# Mutational analysis of a nanobody designed against a DUF982 domain-containing protein

The target was a DUF982 domain-containing protein.

Target sequence: MEYGDWNNPVIVDLDGIGHFAIITNALDAANCMSEDWPVNGGPAMDEAVLVCLDAVLGKVSAERSRKAFLEAAREAGLSVRPDSGSLH

Starting nanobody, numbered sequentially rather than by an antibody scheme: EVQLVESGGGLVQPGGSLTLSCAASGFTLSTYSLAWYRQAPGKKRELVAGISDEGNTEYMDSVKGRFTISRDNAKNSVYLQMNSLRAEDTAVYYCAAWNYPDGEPSLYWGQGTLVTVSS

This is the structural model for those sequences.
């Protein structure tokens, strides 16, 4: 089963004081938005959850789910950076 | 009122079987993607199995070959047949239905049904 694996993981700072989450796939992104989001969601988060679920089912590309997650994070005012680091 | 209602959870021994059911009311499932998710205590919710409106299925690796998702559009329901159950399958199981028509997402969750696998 593919979980919408992302070629380029994302690091998000969920509380602004260094509590980072590393998001590597669409399912983890959907879970993060549903359980760990520090603010009320908005239209970008609502759409990103559905796009991520579709990516898990193979109906949309994993890259589309990554872009939707980044848009939701921007909507929430969260700091995000690519995980181009040394670990997977 | 629009809702999804799960049933069929319970206590079962390792190696046993259960069938979970999820029935929709107030809307028709036939054009929706459907999935079962589970959440064990202290864990994040995870996808167990999904089925598209066209019948294509996906399963998480640990349940593949043991669980079968199916849909019955005439009964407006989705099912999860769980065989060869293991302690690690203990969780609350939720059904979900979603459709993404042009620009207006629709997502419904059930209330959950508890499955306990214990000797």
């Amino acid at each position: 089963m593919e979980y919408g694996d992302w070629n380029n993981p994302v690091i998000v700072d969920l509380d602004g004081i260094g509590h980072f989450a590393i998001i590597t796939n669409a399912l983890d992104a959907a879970n993060c938005m549903s359980e760990d989001w520090p603010v009320n969601g908005g239209p970008a988060m609502d759409e990103a959850v559905l796009v991520c679920l579709d990516a898990v089912l193979g109906k949309v590309s994993a890259e589309r789910s990554r872009k939707a997650f980044l848009e939701a994070a921007r909507e929430a005012g969260l700091s995000v950076r690519p995980d181009s680091g040394s670990l997977h | 009122e629009v809702q999804l209602v799960e049933s069929g959870g319970g206590l079962v021994q390792p190696g046993g079987s259960l069938t979970l059911s999820c029935a929709a009311s107030g809307f028709t499932l036939s054009t929706y993607s459907l999935a079962w998710y589970r959440q064990a205590p202290g864990k994040k919710r995870e996808l167990v199995a999904g089925i598209s409106d066209e019948g294509n299925t996906e399963y998480m690796d640990s349940v593949k070959g043991r669980f079968t998702i199916s849909r019955d559009n005439a009964k407006n329901s989705v099912y999860l047949q769980m065989n060869s159950l293991r302690a690690e399958d203990t969780a609350v199981y939720y059904c979900a239905a979603w459709n993404y028509p042009d620009g207006e997402p629709s997502l419904y969750w059930g209330q959950g049904t508890l499955v306990t696998v214990s000797s």

Nothing here was measured; all structures and outcomes were computed predictions.

## 1. L29→I

The first candidate altered L29 in the nanobody's CDR1 loop, whose contacts were unknown because the starting design could not be placed reliably on the target. Under L29→I, predicted affinity went down. The candidate's placement was also uncertain, leaving the decline unexplained.

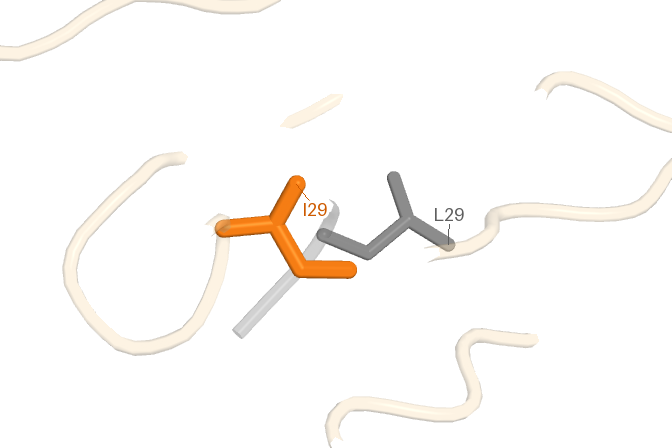
L29→I, with the old side chain in gray and the new in orange; target residues, blue in close-ups, are too distant to be drawn. Only one of the repeated predictions is pictured each time, with dashes for its possible hydrogen bonds; the discussion ignores those that don't recur across predictions.

## 2. W98→K and N99→V

Neither of these CDR3 residues had assignable contacts. The modelled grip of the double variant on the target loosened. No dependable complex emerged, and the effects of the two mutations could not be separated.

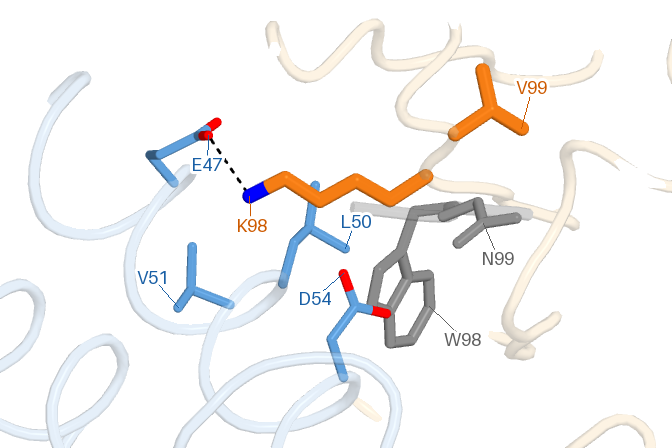
W98→K and N99→V with target E47, L50, V51 and D54, the old binder superimposed on the new pose.

## 3. S106→W

A bulky aromatic side chain replaced CDR3 serine 106, which had no established partner. Predicted binding strength seemed level with that of the starting design, which was retained. The binding geometry remained unresolved.

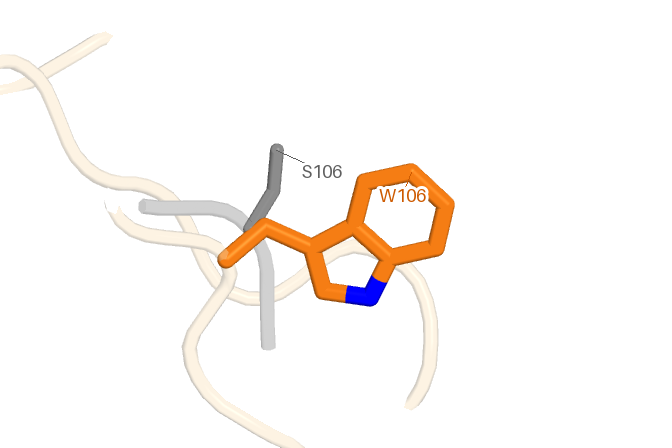
S106→W, with the old binder superimposed on the new pose and no target residue near enough to draw.

## 4. S106→D

The same serine next became a negatively charged aspartate. Under S106→D, computed affinity fell below that of the starting design. Without a trustworthy complex, the loss could not be traced to any contact.

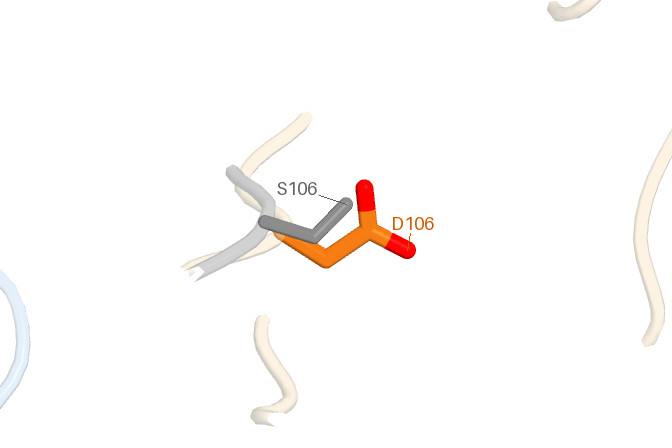
S106→D, with no target residue within drawing range.

## 5. S106→A

Alanine removed that serine's hydroxyl group. The variant's predicted grip neither tightened nor loosened appreciably, and the starting design stayed in place. A106 made no persistent contact with the target, consistent with a neutral effect.

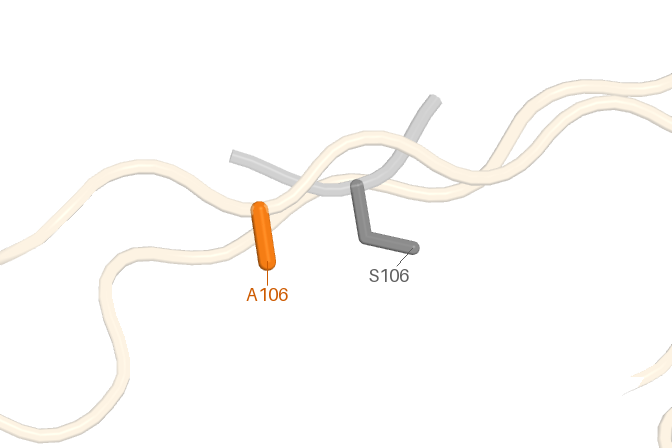
S106→A, with no target residue close enough to show.

## 6. S52→T, E58→Q, Y100→R and S106→A

This candidate altered two residues each in CDR2 and CDR3, none with known contacts. Its predicted binding strength seemed far higher than that of the starting design, and it became the best design so far.

An interface could now be described. In CDR2, T52 rested against target L57 and K59, and Q58 against target Y3 and L57. In CDR3, R100 formed a salt bridge with target E47 and lay against target L50, which A106 only grazed. Arginine plausibly suited this site because its charged tip could pair with a carboxylate while its aliphatic stem covered a leucine. However, no single mutation could be credited with the gain.

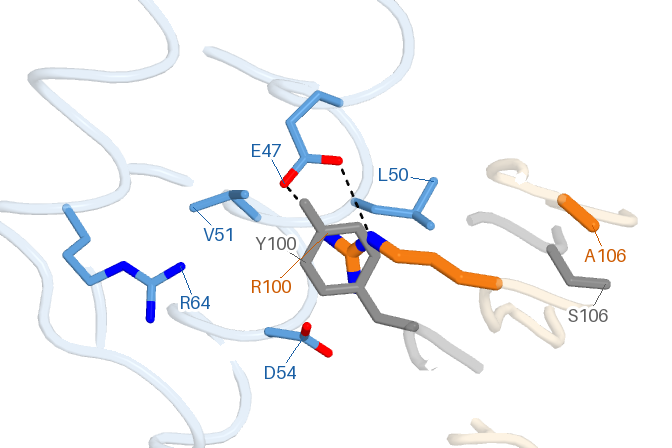
Y100→R and S106→A with target E47, L50, V51, D54 and R64.

## 7. S33→A, G50→E, R100→F and A106→M

Binder R100 had engaged target E47 and L50. The other residues made only faint contacts: binder S33 with target D54, L57 and K59, binder G50 with target L57, and binder A106 with target L50. Under these mutations, predicted affinity dropped far below that of the best design so far.

The nanobody no longer had a well-defined placement. Phenylalanine could not preserve the salt bridge, and glutamate may have been too large and polar beside target L57, although neither effect was isolated.

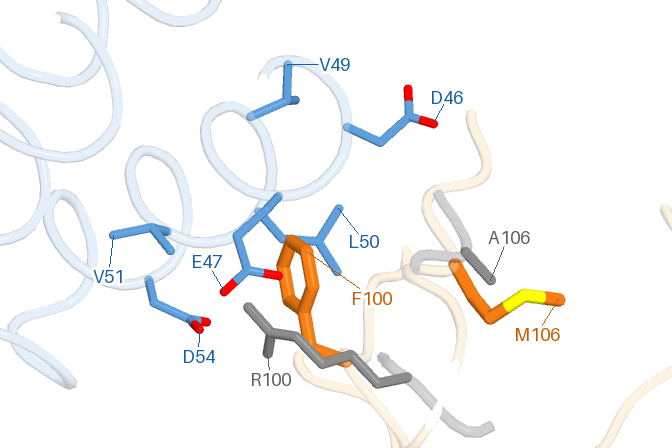
R100→F and A106→M, overlaid on the earlier design's pose, with target D46, E47, V49, L50, V51 and D54.

## 8. S33→D, W98→V, P105→K and A106→S

Binder W98 had covered target L50, L53 and L57 and hydrogen-bonded to target D54, while binder P105 sat against target D46 and L50. Binder S33 and A106 touched the target only lightly. The variant's modelled grip loosened greatly, and it was discarded.

Its contacts could not be resolved. Valine lacks both the broad surface and the ring NH of tryptophan, and the new aspartate might have repelled target D54, but the contributions could not be disentangled.

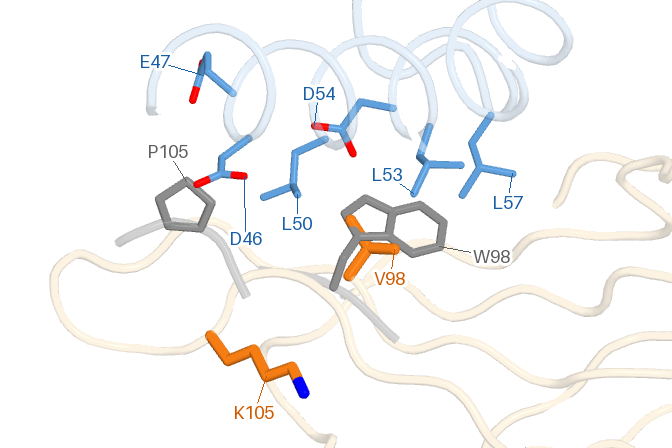
W98→V and P105→K, overlaid on the earlier design's pose, with target D46, E47, L50, L53, D54 and L57.

## 9. S30→R and N99→G

S30 in CDR1 had no lasting target contact, and N99 in CDR3 merely brushed target L50. Computed binding strength seemed higher than for the best design so far, and both mutations were carried forward.

R30 found no stable partner and G99 kept the same marginal contact, so the interface offered no explanation. Glycine may have eased the backbone geometry between binder W98 and R100.

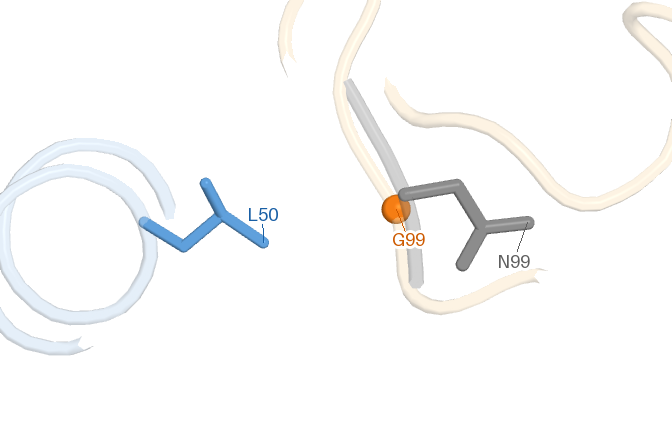
N99→G with target L50.

## 10. R30→S, T52→S, G99→Q and L107→Q

Binder T52 had leaned on target L57 and K59, whereas binder R30 had no regular partner. In CDR3, G99 skimmed target L50, and L107 skimmed target V49, L50 and L53. Under the four mutations, expected affinity went down, and none was kept.

The nanobody adopted a different pose. Its S52 reached target L57 but not K59, and its S30, Q99 and Q107 made no consistent contact. Losing threonine's methyl group may have reduced packing, although the altered pose and accompanying mutations limited that inference.

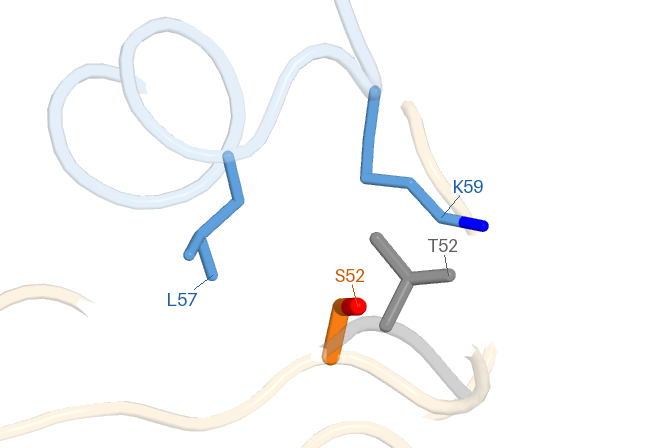
T52→S with target L57 and K59.

## 11. T52→L, D53→E, G99→L and A106→L

In CDR2, T52 had contacted target L57 and K59, and D53 had formed a salt bridge with that lysine. Binder G99 and A106 just reached target L50. The predicted grip of this variant loosened sharply, and it was set aside.

The three leucines touched the same residues as their predecessors, while E53 lost the salt bridge despite retaining the charge. A new bridge from binder R100 to target D54 and closer packing of binder L107 on target L50 did not compensate. Side-chain length at position 53 may therefore have mattered.

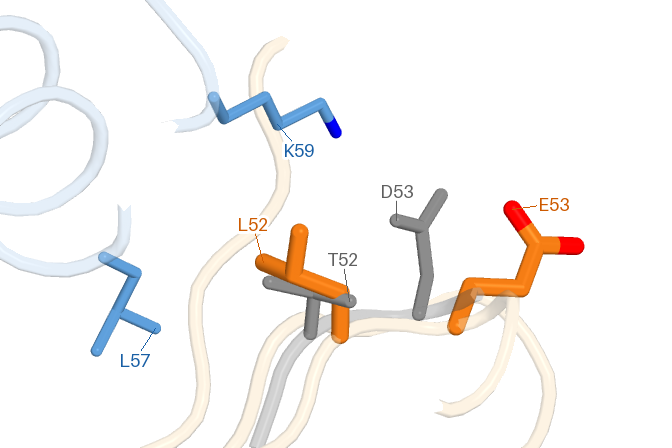
T52→L and D53→E with target L57 and K59.

## 12. P105→L

P105 in CDR3 had nestled against target D46 and L50. Modelled binding strength for the P105→L variant seemed far lower than for the best design so far, so proline stayed.

L105 held on to target L50 but lost target D46. Proline's compact ring probably fitted this helical surface better and may also have restrained the loop in a favorable shape.

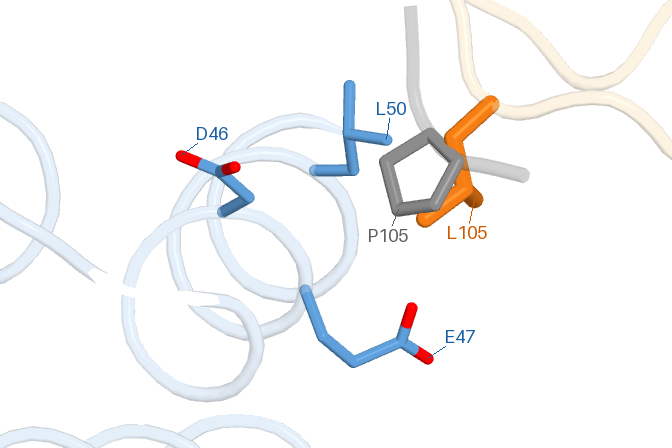
P105→L with target D46, E47 and L50.

## 13. Q58→I

Q58 in CDR2 had lain against target Y3 and L57. Under Q58→I, predicted affinity declined, and glutamine was retained.

Isoleucine touched both residues too, so the contacts did not account for the loss. A flexible, polar side chain may have been better suited to the target's N-terminal loop.

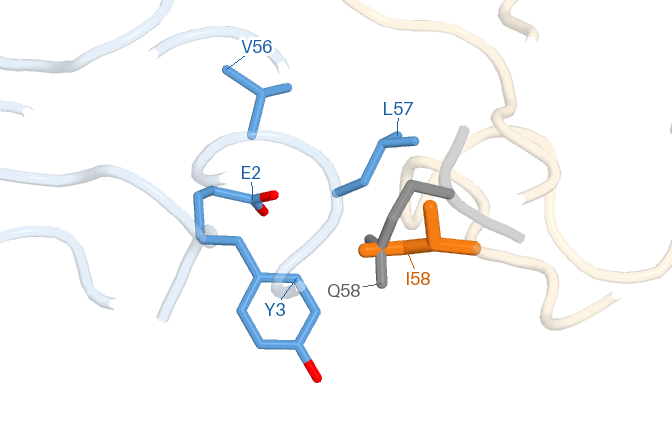
Q58→I with target E2, Y3, V56 and L57.

## 14. L29→I

In the best design so far, L29 of CDR1 made no sustained target contact. The computed grip of the L29→I variant tightened, and the mutation was carried forward.

I29 also lacked a regular partner, but binder Q58 gained a hydrogen bond to the backbone of target E2, suggesting an indirect effect. The same mutation had been unfavorable in the starting design, so its value apparently depended on the surrounding sequence.

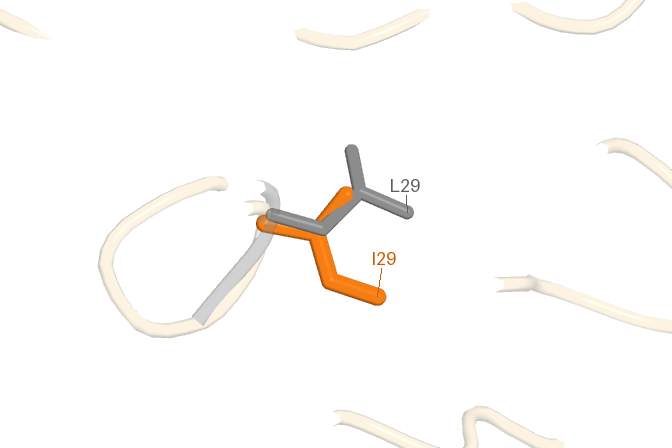
L29→I, with no target residue near enough to appear.

## 15. D53→T and R100→S

Binder D53 had paired with target K59. Binder R100 had paired with target E47 and covered target L50, although it lay near the like charge of target R64. Predicted binding strength for the double variant seemed far lower than for the best design so far, which was retained.

T53 disengaged, and S100 scarcely reached target L50. The salt bridge from binder K44 to target D36 also disappeared, as did the hydrogen bond from binder Q58 to target E2. Framework residues Y37, R45 and L47 gained contacts with target L27, N31 and V56, respectively. Removing both charges probably let the nanobody shift, outweighing any relief from repulsion.

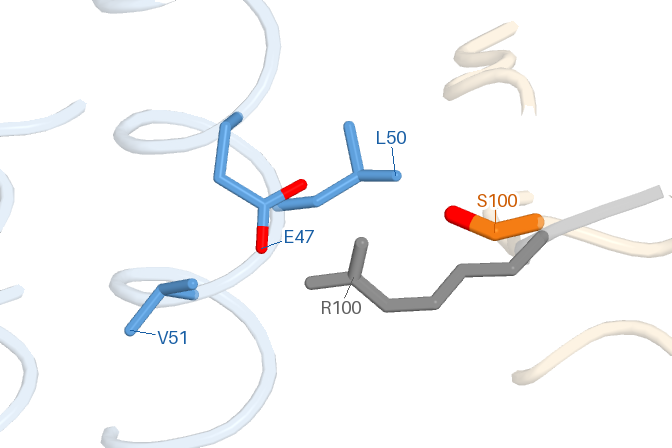
R100→S with target E47, L50 and V51.

## 16. T52→Q

Binder T52, seated against target L57 and K59, was replaced by the longer glutamine. Under T52→Q, modelled affinity went down, and threonine was kept.

Q52 preserved both contacts and added a hydrogen bond to the backbone of target L57, but binder Q58 lost its bond to target E2. Accommodating the longer side chain may have disturbed the rest of CDR2.

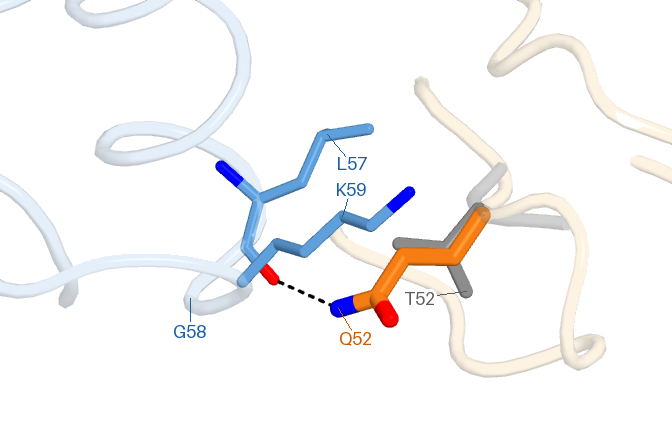
T52→Q with target L57, G58 and K59.

## The resulting design and the target's preferences

Candidate 14 was the best overall, carrying L29→I, S30→R, S52→T, E58→Q, N99→G, Y100→R and S106→A. Its interface was confidently modelled, and its predicted binding was far stronger than at the start.

Final sequence: EVQLVESGGGLVQPGGSLTLSCAASGFTIRTYSLAWYRQAPGKKRELVAGITDEGNTQYMDSVKGRFTISRDNAKNSVYLQMNSLRAEDTAVYYCAAWGRPDGEPALYWGQGTLVTVSS

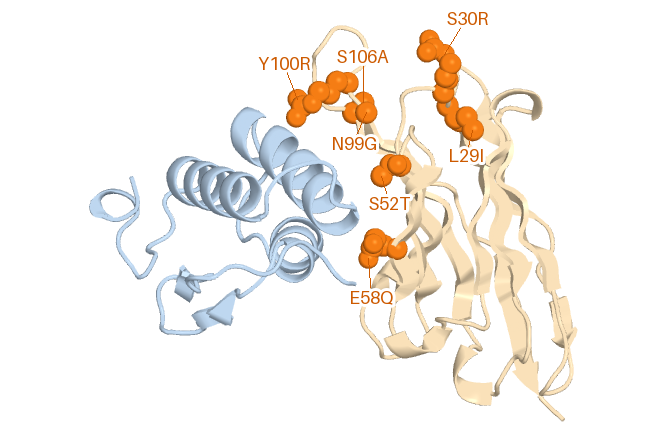
The final complex, with the target in pale blue, the nanobody in pale orange and side chains differing from the start as orange spheres.

The predictions favored a binder that covered the target's helical leucines L50, L53 and L57 and paired with the surrounding charges. In CDR3, this meant a broad aromatic hydrogen-bond donor at W98, a long positive side chain at R100 facing target E47, and a compact proline at position 105. In CDR2, it meant a small branched T52, a short acidic D53 facing target K59, and a polar Q58 able to bond to the backbone of target E2. Framework K44 paired with target D36, and framework L47 met target M1 and L27, although neither binder position was varied.

The predictions disfavored leucine at binder position 105 in particular, along with isoleucine at 58 and glutamine at 52. They also argued against replacing binder D53, W98 or R100, though that evidence came only from combined mutations. Overall, they favored preserving this packing and charge pairing over trading either for new contacts elsewhere.